Student: The target is a tetratricopeptide repeat protein from a Verrucomicrobiales bacterium.

Target sequence: MRSPLKPSDLHHLRAAEGWLELGSPAEARSELAHISAERLDHPDVLEVSWMLFAREKNWNACVKTAELLVQQAPERPGGWIHRSFALHELDRTEEAYSKLNSVRRVFSDQWIIPYNLACYLTQLDRIKEAARELHAAMQIDAGAVKTAASTDPDLEPLRKCLDEMRQ

Starting nanobody, numbered sequentially: QVQLVESGGGSVQAGGSLRLSCAASGYTLNNHLVAWFRQAPGKGDERVAVIFMKGGNTNYADSVKGRFTISQDNAKNTVYLQMNSLKPEDTALYYCASISTDPDEPSEENWGQGTQVTVSS

Tutor: All structures and changes in binding here are predicted, not measured.

Student: The binder's Gly55 and Thr58, in CDR2, make no steady contact with the target. Would Gly55Tyr with Thr58Ala give a stronger or weaker binder?

Tutor: Much weaker, by prediction, and no reliable pose emerges. Lost contacts cannot explain it. Tyrosine may not suit a loop shaped around glycine, or Thr58 may support the fold.

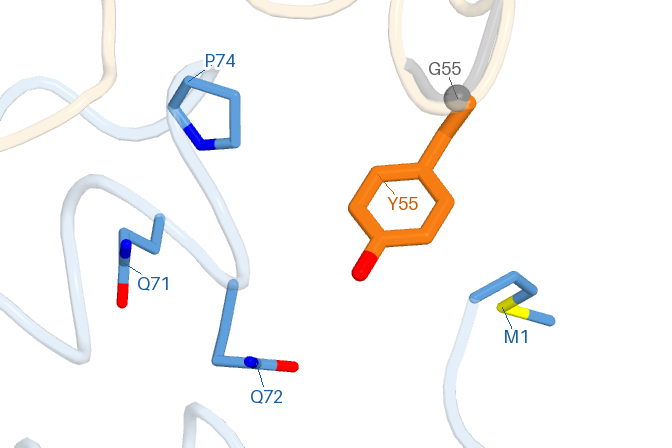
Gly55Tyr near the target's Met1, Gln71, Gln72 and Pro74, with old side chains gray, new ones orange and target residues blue. Here and below, any dashes link polar atoms that lie close in one sampled model; the text counts only contacts that most of the models share.

Student: The binder's Phe52 rests on the target's Pro74 and Glu75, and Lys54 grazes Gln71. In CDR3, Ile99 lies against the target's Ser102 and Val103. Do Phe52Ser, Lys54Arg and Ile99Val improve binding?

Tutor: Yes, a large predicted improvement, and this variant becomes the parent. Ser52 keeps only Pro74, Arg54 still grazes Gln71, and Val99 adds the target's Trp80. The binder's Leu33 moves from the target's Val106 to Pro74 and Glu75, while framework Phe37 picks up Val106. The binder's Asp45 and Pro103 lose their packing against Arg105 and Gln71, respectively. Removing the bulky ring may let the surfaces settle together differently, though no substitution can be credited alone.

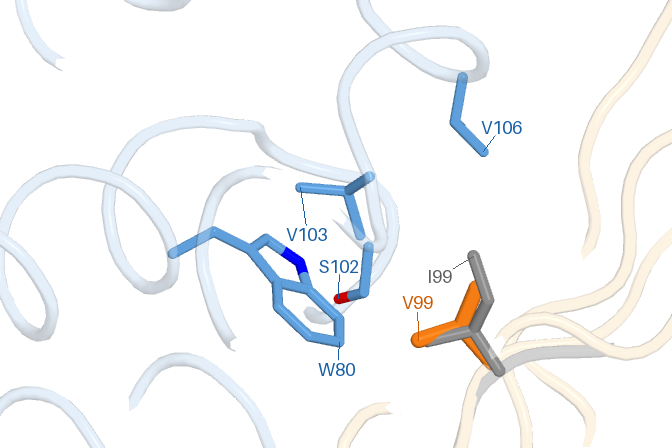
Ile99Val beside the target's Trp80, Ser102, Val103 and Val106.

Student: Say we engineer in Ser52Gly and Val99Ile, where serine touches the target's Pro74 and valine meets Trp80, Ser102 and Val103. Gain, loss or no real change?

Tutor: A predicted gain, so this is the new parent, with Arg54 retained. Gly52 only brushes Pro74, and Ile99 keeps all of valine's partners. Glycine may leave more room, or isoleucine may fill the hydrophobic patch better. With position 99 restored, the advantage over the start lies in positions 52 and 54.

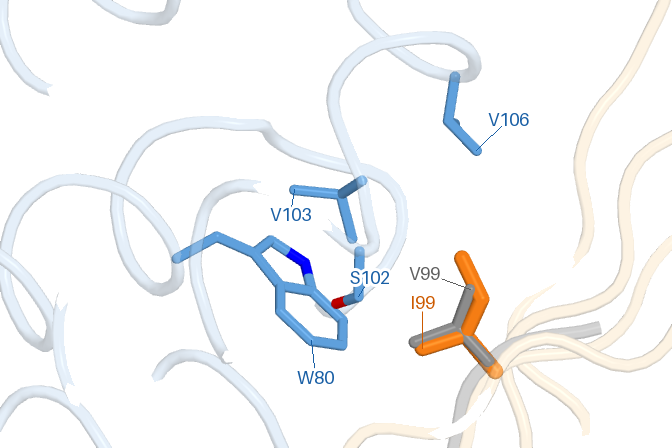
Val99Ile against the target's Trp80, Ser102, Val103 and Val106.

Student: Leu33, in CDR1, now contacts the target's Pro74, Glu75 and Trp80. The binder's Thr101 meets Val70, Pro74 and Trp80, and its Glu109 meets Ser102. Do Leu33Lys, Thr101Asn and Glu109His enhance affinity over the parent?

Tutor: No, predicted affinity is greatly diminished, with no dependable pose. A charged lysine beside proline and tryptophan could be costly to bury, although either other substitution might contribute.

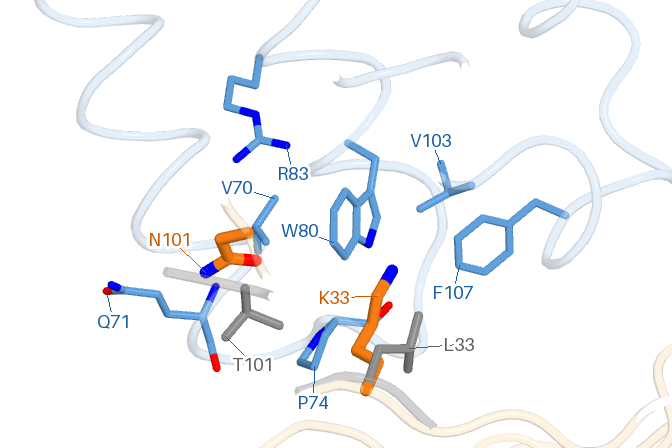
Leu33Lys and Thr101Asn laid onto the parent's pose, near the target's Val70, Pro74 and Trp80.

Student: What about Asn57Tyr, Thr101Trp and Ser107Leu? Asn57 touches the target's Glu75, Thr101 sits against Val70, Pro74 and Trp80, and Ser107 touches Lys99. Stronger or weaker?

Tutor: Far weaker in the prediction, which cannot place the binder with confidence. All three add bulk at existing contacts, so crowding is plausible, particularly for tryptophan in threonine's space.

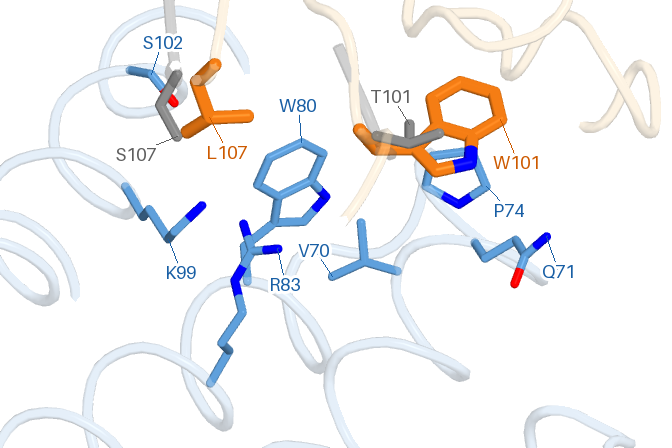
Thr101Trp and Ser107Leu with the target's Val70, Pro74, Trp80 and Lys99.

Student: The binder's Val50 lies against the target's Glu75. Is Val50Ala an improvement when paired with Thr101Asn, at the Val70, Pro74 and Trp80 patch?

Tutor: No, predicted binding is neither better nor worse, and the parent stays. Ala50 just grazes the target's Val106. Asn101 keeps threonine's partners and hydrogen-bonds to the backbone of Val70 and Gln71. The binder's Leu33 adds Val106 and Phe107, and its Asn59 bonds to Glu75's backbone. New hydrogen bonds may merely repay the cost of shedding water. Since asparagine can fit here, Lys33 or His109 looks more suspect in the earlier variant.

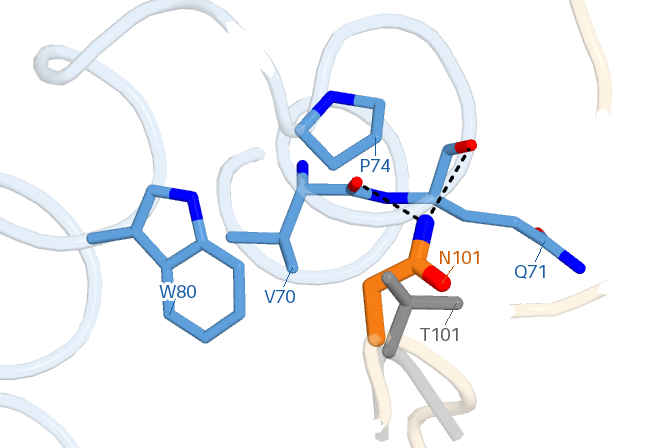
Thr101Asn beside the target's Val70, Gln71, Pro74 and Trp80.

Student: Suppose we make Leu33Ser, Gly55Arg and Ser100Leu. Leucine covers the target's Pro74, Glu75 and Trp80, while Gly55 skims Met1 and Ser100 skims Trp80. Gain, loss or no real change?

Tutor: A large predicted loss, without a credible pose. Serine would give up most of leucine's nonpolar surface, and replacing Gly55 may strain CDR2, but the effects cannot be separated.

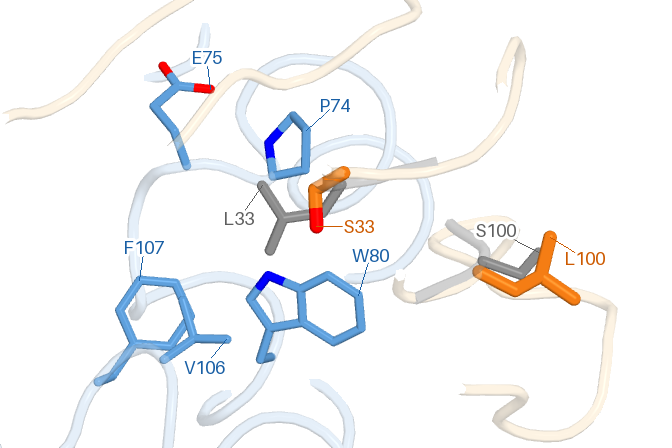
Leu33Ser and Ser100Leu laid onto the parent's pose, near the target's Pro74, Glu75 and Trp80.

Student: Gly52 only brushes the target's Pro74, which Leu33 contacts along with Glu75 and Trp80. Do Leu33Met and Gly52Arg enhance affinity?

Tutor: No, computed affinity falls sharply and the pose is uncertain. Methionine keeps the nonpolar character but changes the shape, while arginine may overfill the space beside Pro74.

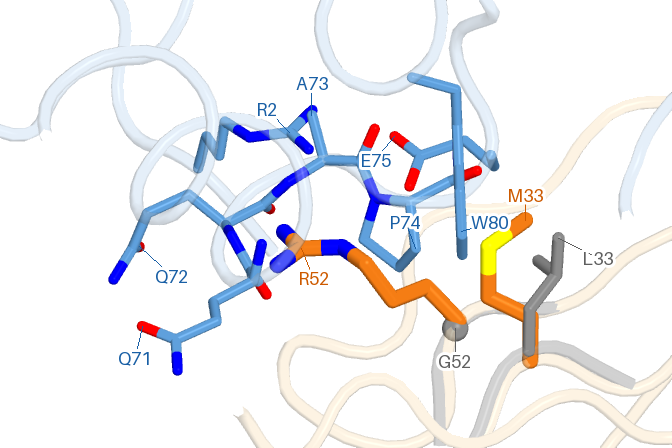
Leu33Met and Gly52Arg laid onto the parent's pose, near the target's Pro74, Glu75 and Trp80.

Student: The binder's Gly52 and Thr58 lightly touch the target's Pro74 and Glu75, respectively, and its Pro103 rests on Glu67. Would Gly52Phe, Thr58Asp and Pro103Val bind more strongly or weakly?

Tutor: Much more weakly, the prediction says, with no settled pose. The starting design docks with Phe52, so the ring alone is an incomplete explanation. Aspartate may repel Glu75, and losing proline may loosen CDR3.

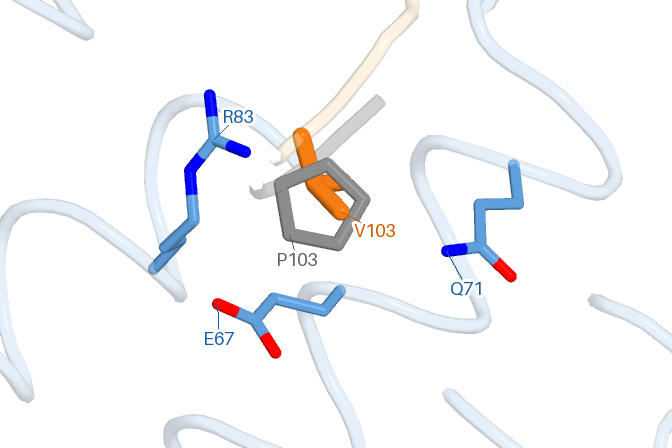
Pro103Val near the target's Glu67, Gln71 and Arg83.

Student: Val50, Pro103 and Ser107 meet the target's Glu75, Glu67 and Lys99, in that order. Do Val50Met, Pro103Asn and Ser107Trp improve binding?

Tutor: No, they give a predicted regression. Met50 keeps Glu75 and reaches the target's Val106 and Phe107. Asn103 keeps Glu67 and hydrogen-bonds to Arg83. Trp107 leaves Lys99 to lie against the target's Ser102 and hydrogen-bond with it. These added contacts don't explain the decline, though losing proline's rigidity might.

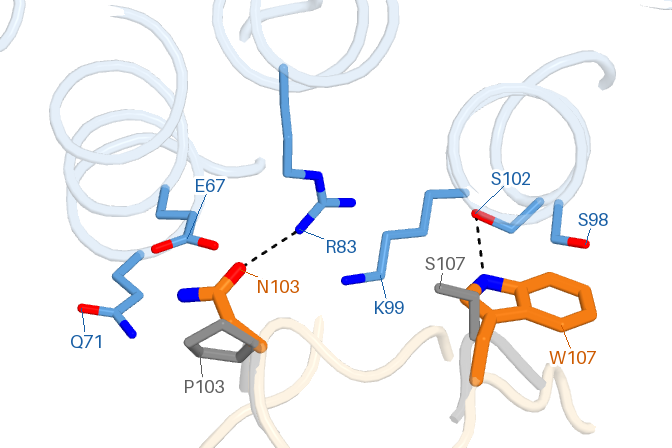
Pro103Asn and Ser107Trp with the target's Glu67, Arg83, Lys99 and Ser102.

Student: Say we introduce Leu33Tyr at the target's Pro74, Glu75 and Trp80, Pro103Leu at Glu67, and Ser107Leu at Lys99. Gain, loss or no real change?

Tutor: A heavy predicted loss, and no trustworthy pose. Tyrosine may be too big for leucine's place, and the new leucines put greasy side chains beside charged target residues.

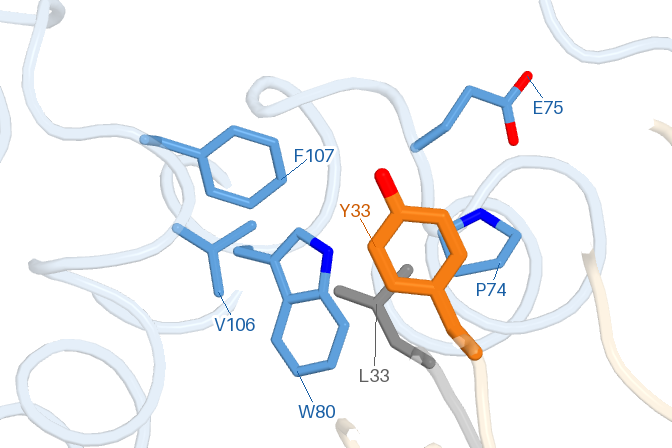
Leu33Tyr near the target's Pro74, Glu75, Trp80, Val106 and Phe107.

Student: The binder's Leu33, Val50 and Asn57 all touch the target's Glu75, with Leu33 also on Pro74 and Trp80. Do Leu33Ile, Val50Ile and Asn57Leu enhance affinity?

Tutor: No, it is predicted to be far lower. Ile33 keeps Pro74 and gains Val106, but loses Glu75 and Trp80. Ile50 keeps Glu75 and adds Val106 and Phe107, while Leu57 stays on Glu75. Leucine's particular branching may be what reaches Trp80, and Glu75 may prefer a polar neighbor at 57.

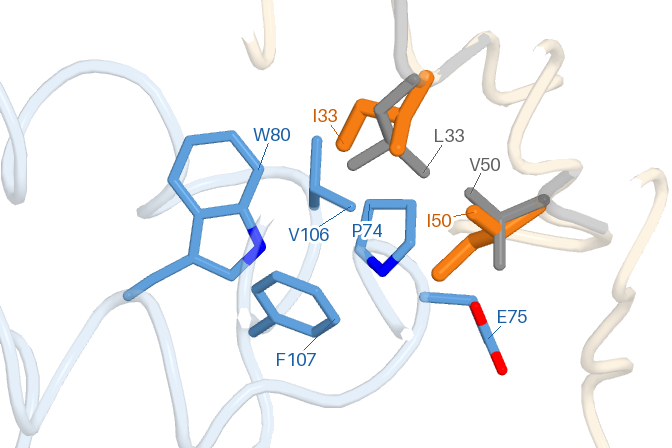
Leu33Ile and Val50Ile beside the target's Pro74, Glu75, Trp80, Val106 and Phe107.

Student: Arg54 grazes the target's Gln71, and Ser107 touches Lys99. Would Arg54Trp with Ser107His make a stronger or weaker binder?

Tutor: Weaker, as modelled. Trp54 settles on the target's Gln72. His107 trades Lys99 for a hydrogen bond to Ser98 and contact with Ser102, and the binder's Leu33 adds Val106. Position 107 may prefer a small residue, or arginine's charge may help at 54, but the contacts give no clear reason.

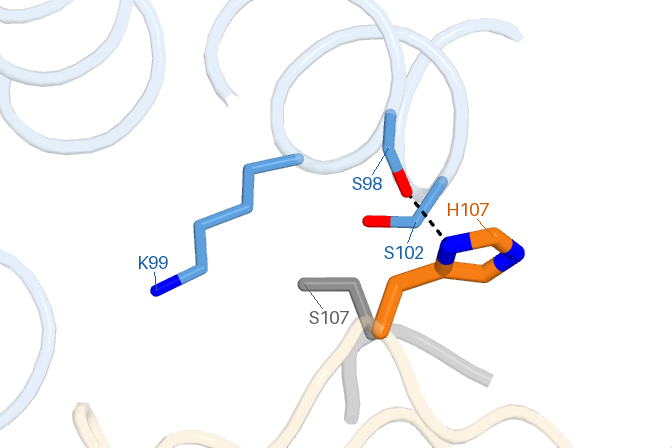
Ser107His near the target's Ser98, Lys99 and Ser102.

Student: The binder's Asn59 and Ser100 make only glancing contact with the target's Glu75 and Trp80, respectively. Are Asn59Lys and Ser100Met an improvement?

Tutor: No, predicted binding is about the same, so the parent is kept. Lys59 lies against Glu75 without a salt bridge, and Met100 still only skims Trp80. The binder's Pro103 regains Gln71, while its Ser107 loses Lys99. Both substituted positions seem peripheral enough to accept a long, flexible side chain.

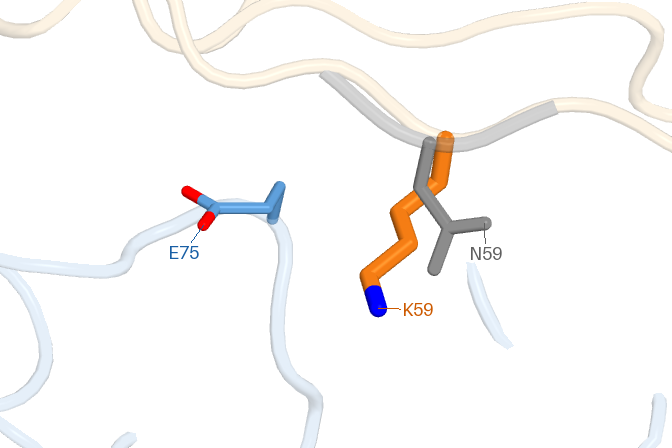
Asn59Lys beside the target's Glu75.

Student: Suppose we combine Leu33Arg, Ile99Leu and Ser107Ile. Leu33 covers the target's Pro74, Glu75 and Trp80, Ile99 covers Trp80, Ser102 and Val103, and Ser107 meets Lys99. Gain, loss or no real change?

Tutor: A large computed loss, with the binder's placement unresolved. Arginine could in principle pair with Glu75, but it brings charge to a largely nonpolar spot. Reshaping position 99 may further disturb the packing around Trp80.

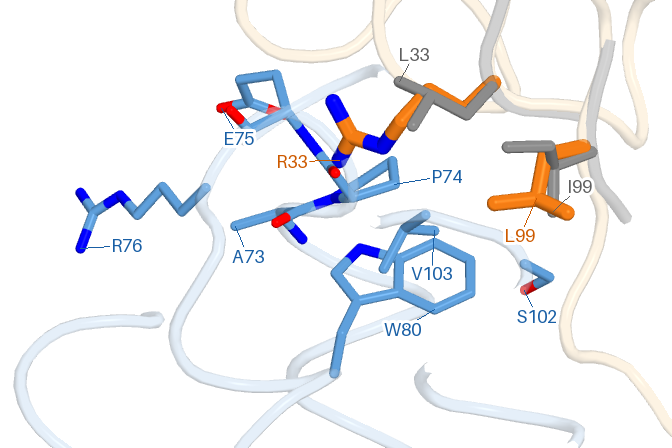
Leu33Arg and Ile99Leu laid onto the parent's pose, near the target's Pro74, Glu75, Trp80, Ser102 and Val103.

Student: Leu33 sits on the target's Pro74, Glu75 and Trp80, and Ser100 skims that tryptophan. Do Leu33Phe and Ser100Thr enhance affinity?

Tutor: No, expected affinity is much diminished. Phe33 keeps Pro74 and Glu75 but exchanges Trp80 for the target's Val106 and Phe107, while Thr100 hardly touches Trp80. The binder's Asn57 loses Glu75, and framework Tyr95 loses its hydrogen bond to the target's Arg105. The ring may be nudging the whole binder out of position.

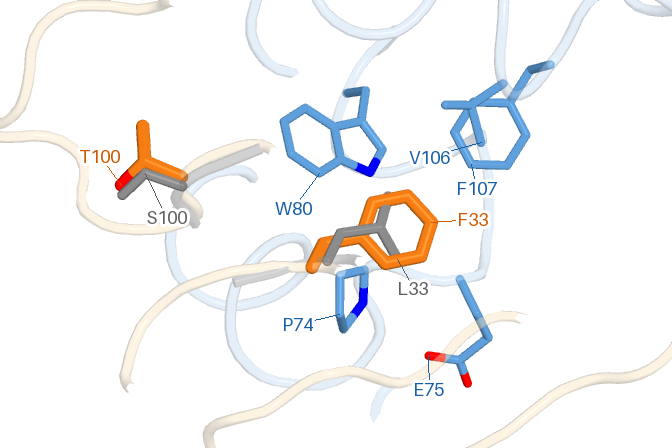
Leu33Phe and Ser100Thr near the target's Pro74, Glu75, Trp80, Val106 and Phe107.

Student: Gly52 brushes the target's Pro74, and Ser100 brushes Trp80. With Gly52Ile and Ser100Ala, is the binder stronger or weaker?

Tutor: Far weaker by prediction, with no convincing pose. Alanine is a modest change at a position that accepts methionine in another variant, so branched isoleucine crowding Pro74 is the likelier cause.

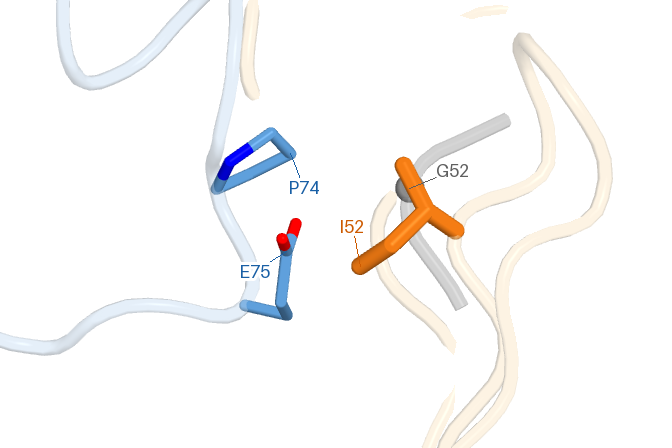
Gly52Ile beside the target's Pro74 and Glu75.

Student: Which design comes out best overall?

Tutor: The parent carrying Phe52Gly and Lys54Arg relative to the start. It is predicted to bind far better than the starting nanobody, with a confidently modelled interface.

Its sequence: QVQLVESGGGSVQAGGSLRLSCAASGYTLNNHLVAWFRQAPGKGDERVAVIGMRGGNTNYADSVKGRFTISQDNAKNTVYLQMNSLKPEDTALYYCASISTDPDEPSEENWGQGTQVTVSS

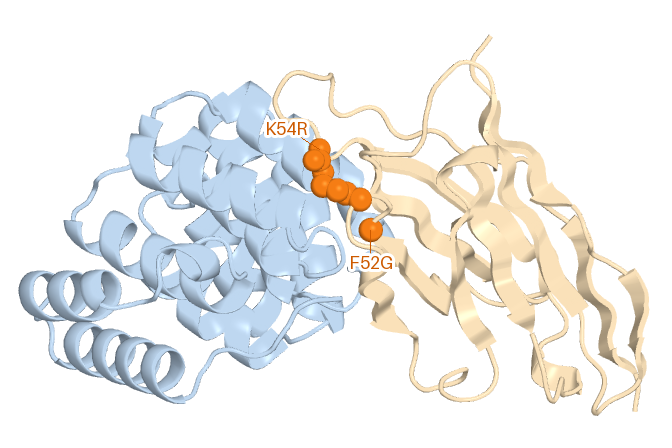
The final complex, target pale blue and binder pale orange, with side chains that differ from the start as orange spheres.

Student: What does this target want from a binder?

Tutor: The predictions favor closely fitted, medium-sized side chains around the target's Pro74 and Trp80: leucine at binder position 33, isoleucine or valine at 99, and threonine or perhaps asparagine at 101. Every variant replacing Leu33 fares far worse, although each also carries other substitutions. Position 52 does best as glycine or serine.

The framework holds the target's Arg105 through a salt bridge from Asp45, a hydrogen bond from Tyr95, and packing by Phe37 and Trp111, while Phe37 and Arg47 cover Val106. None of those binder residues is varied here. Around the edges, the binder's Val50 and Asn57 meet Glu75, Pro103 meets Glu67, Ser107 meets Lys99, and Glu109 meets Ser102.

The predictions argue against bulk at 52 or 107, against changing Leu33's shape or charge, and against replacing Gly55 or Pro103, though all of this is inferred from combined substitutions. They also give no reason to chase extra contacts for their own sake, since several variants add them with no predicted gain in binding.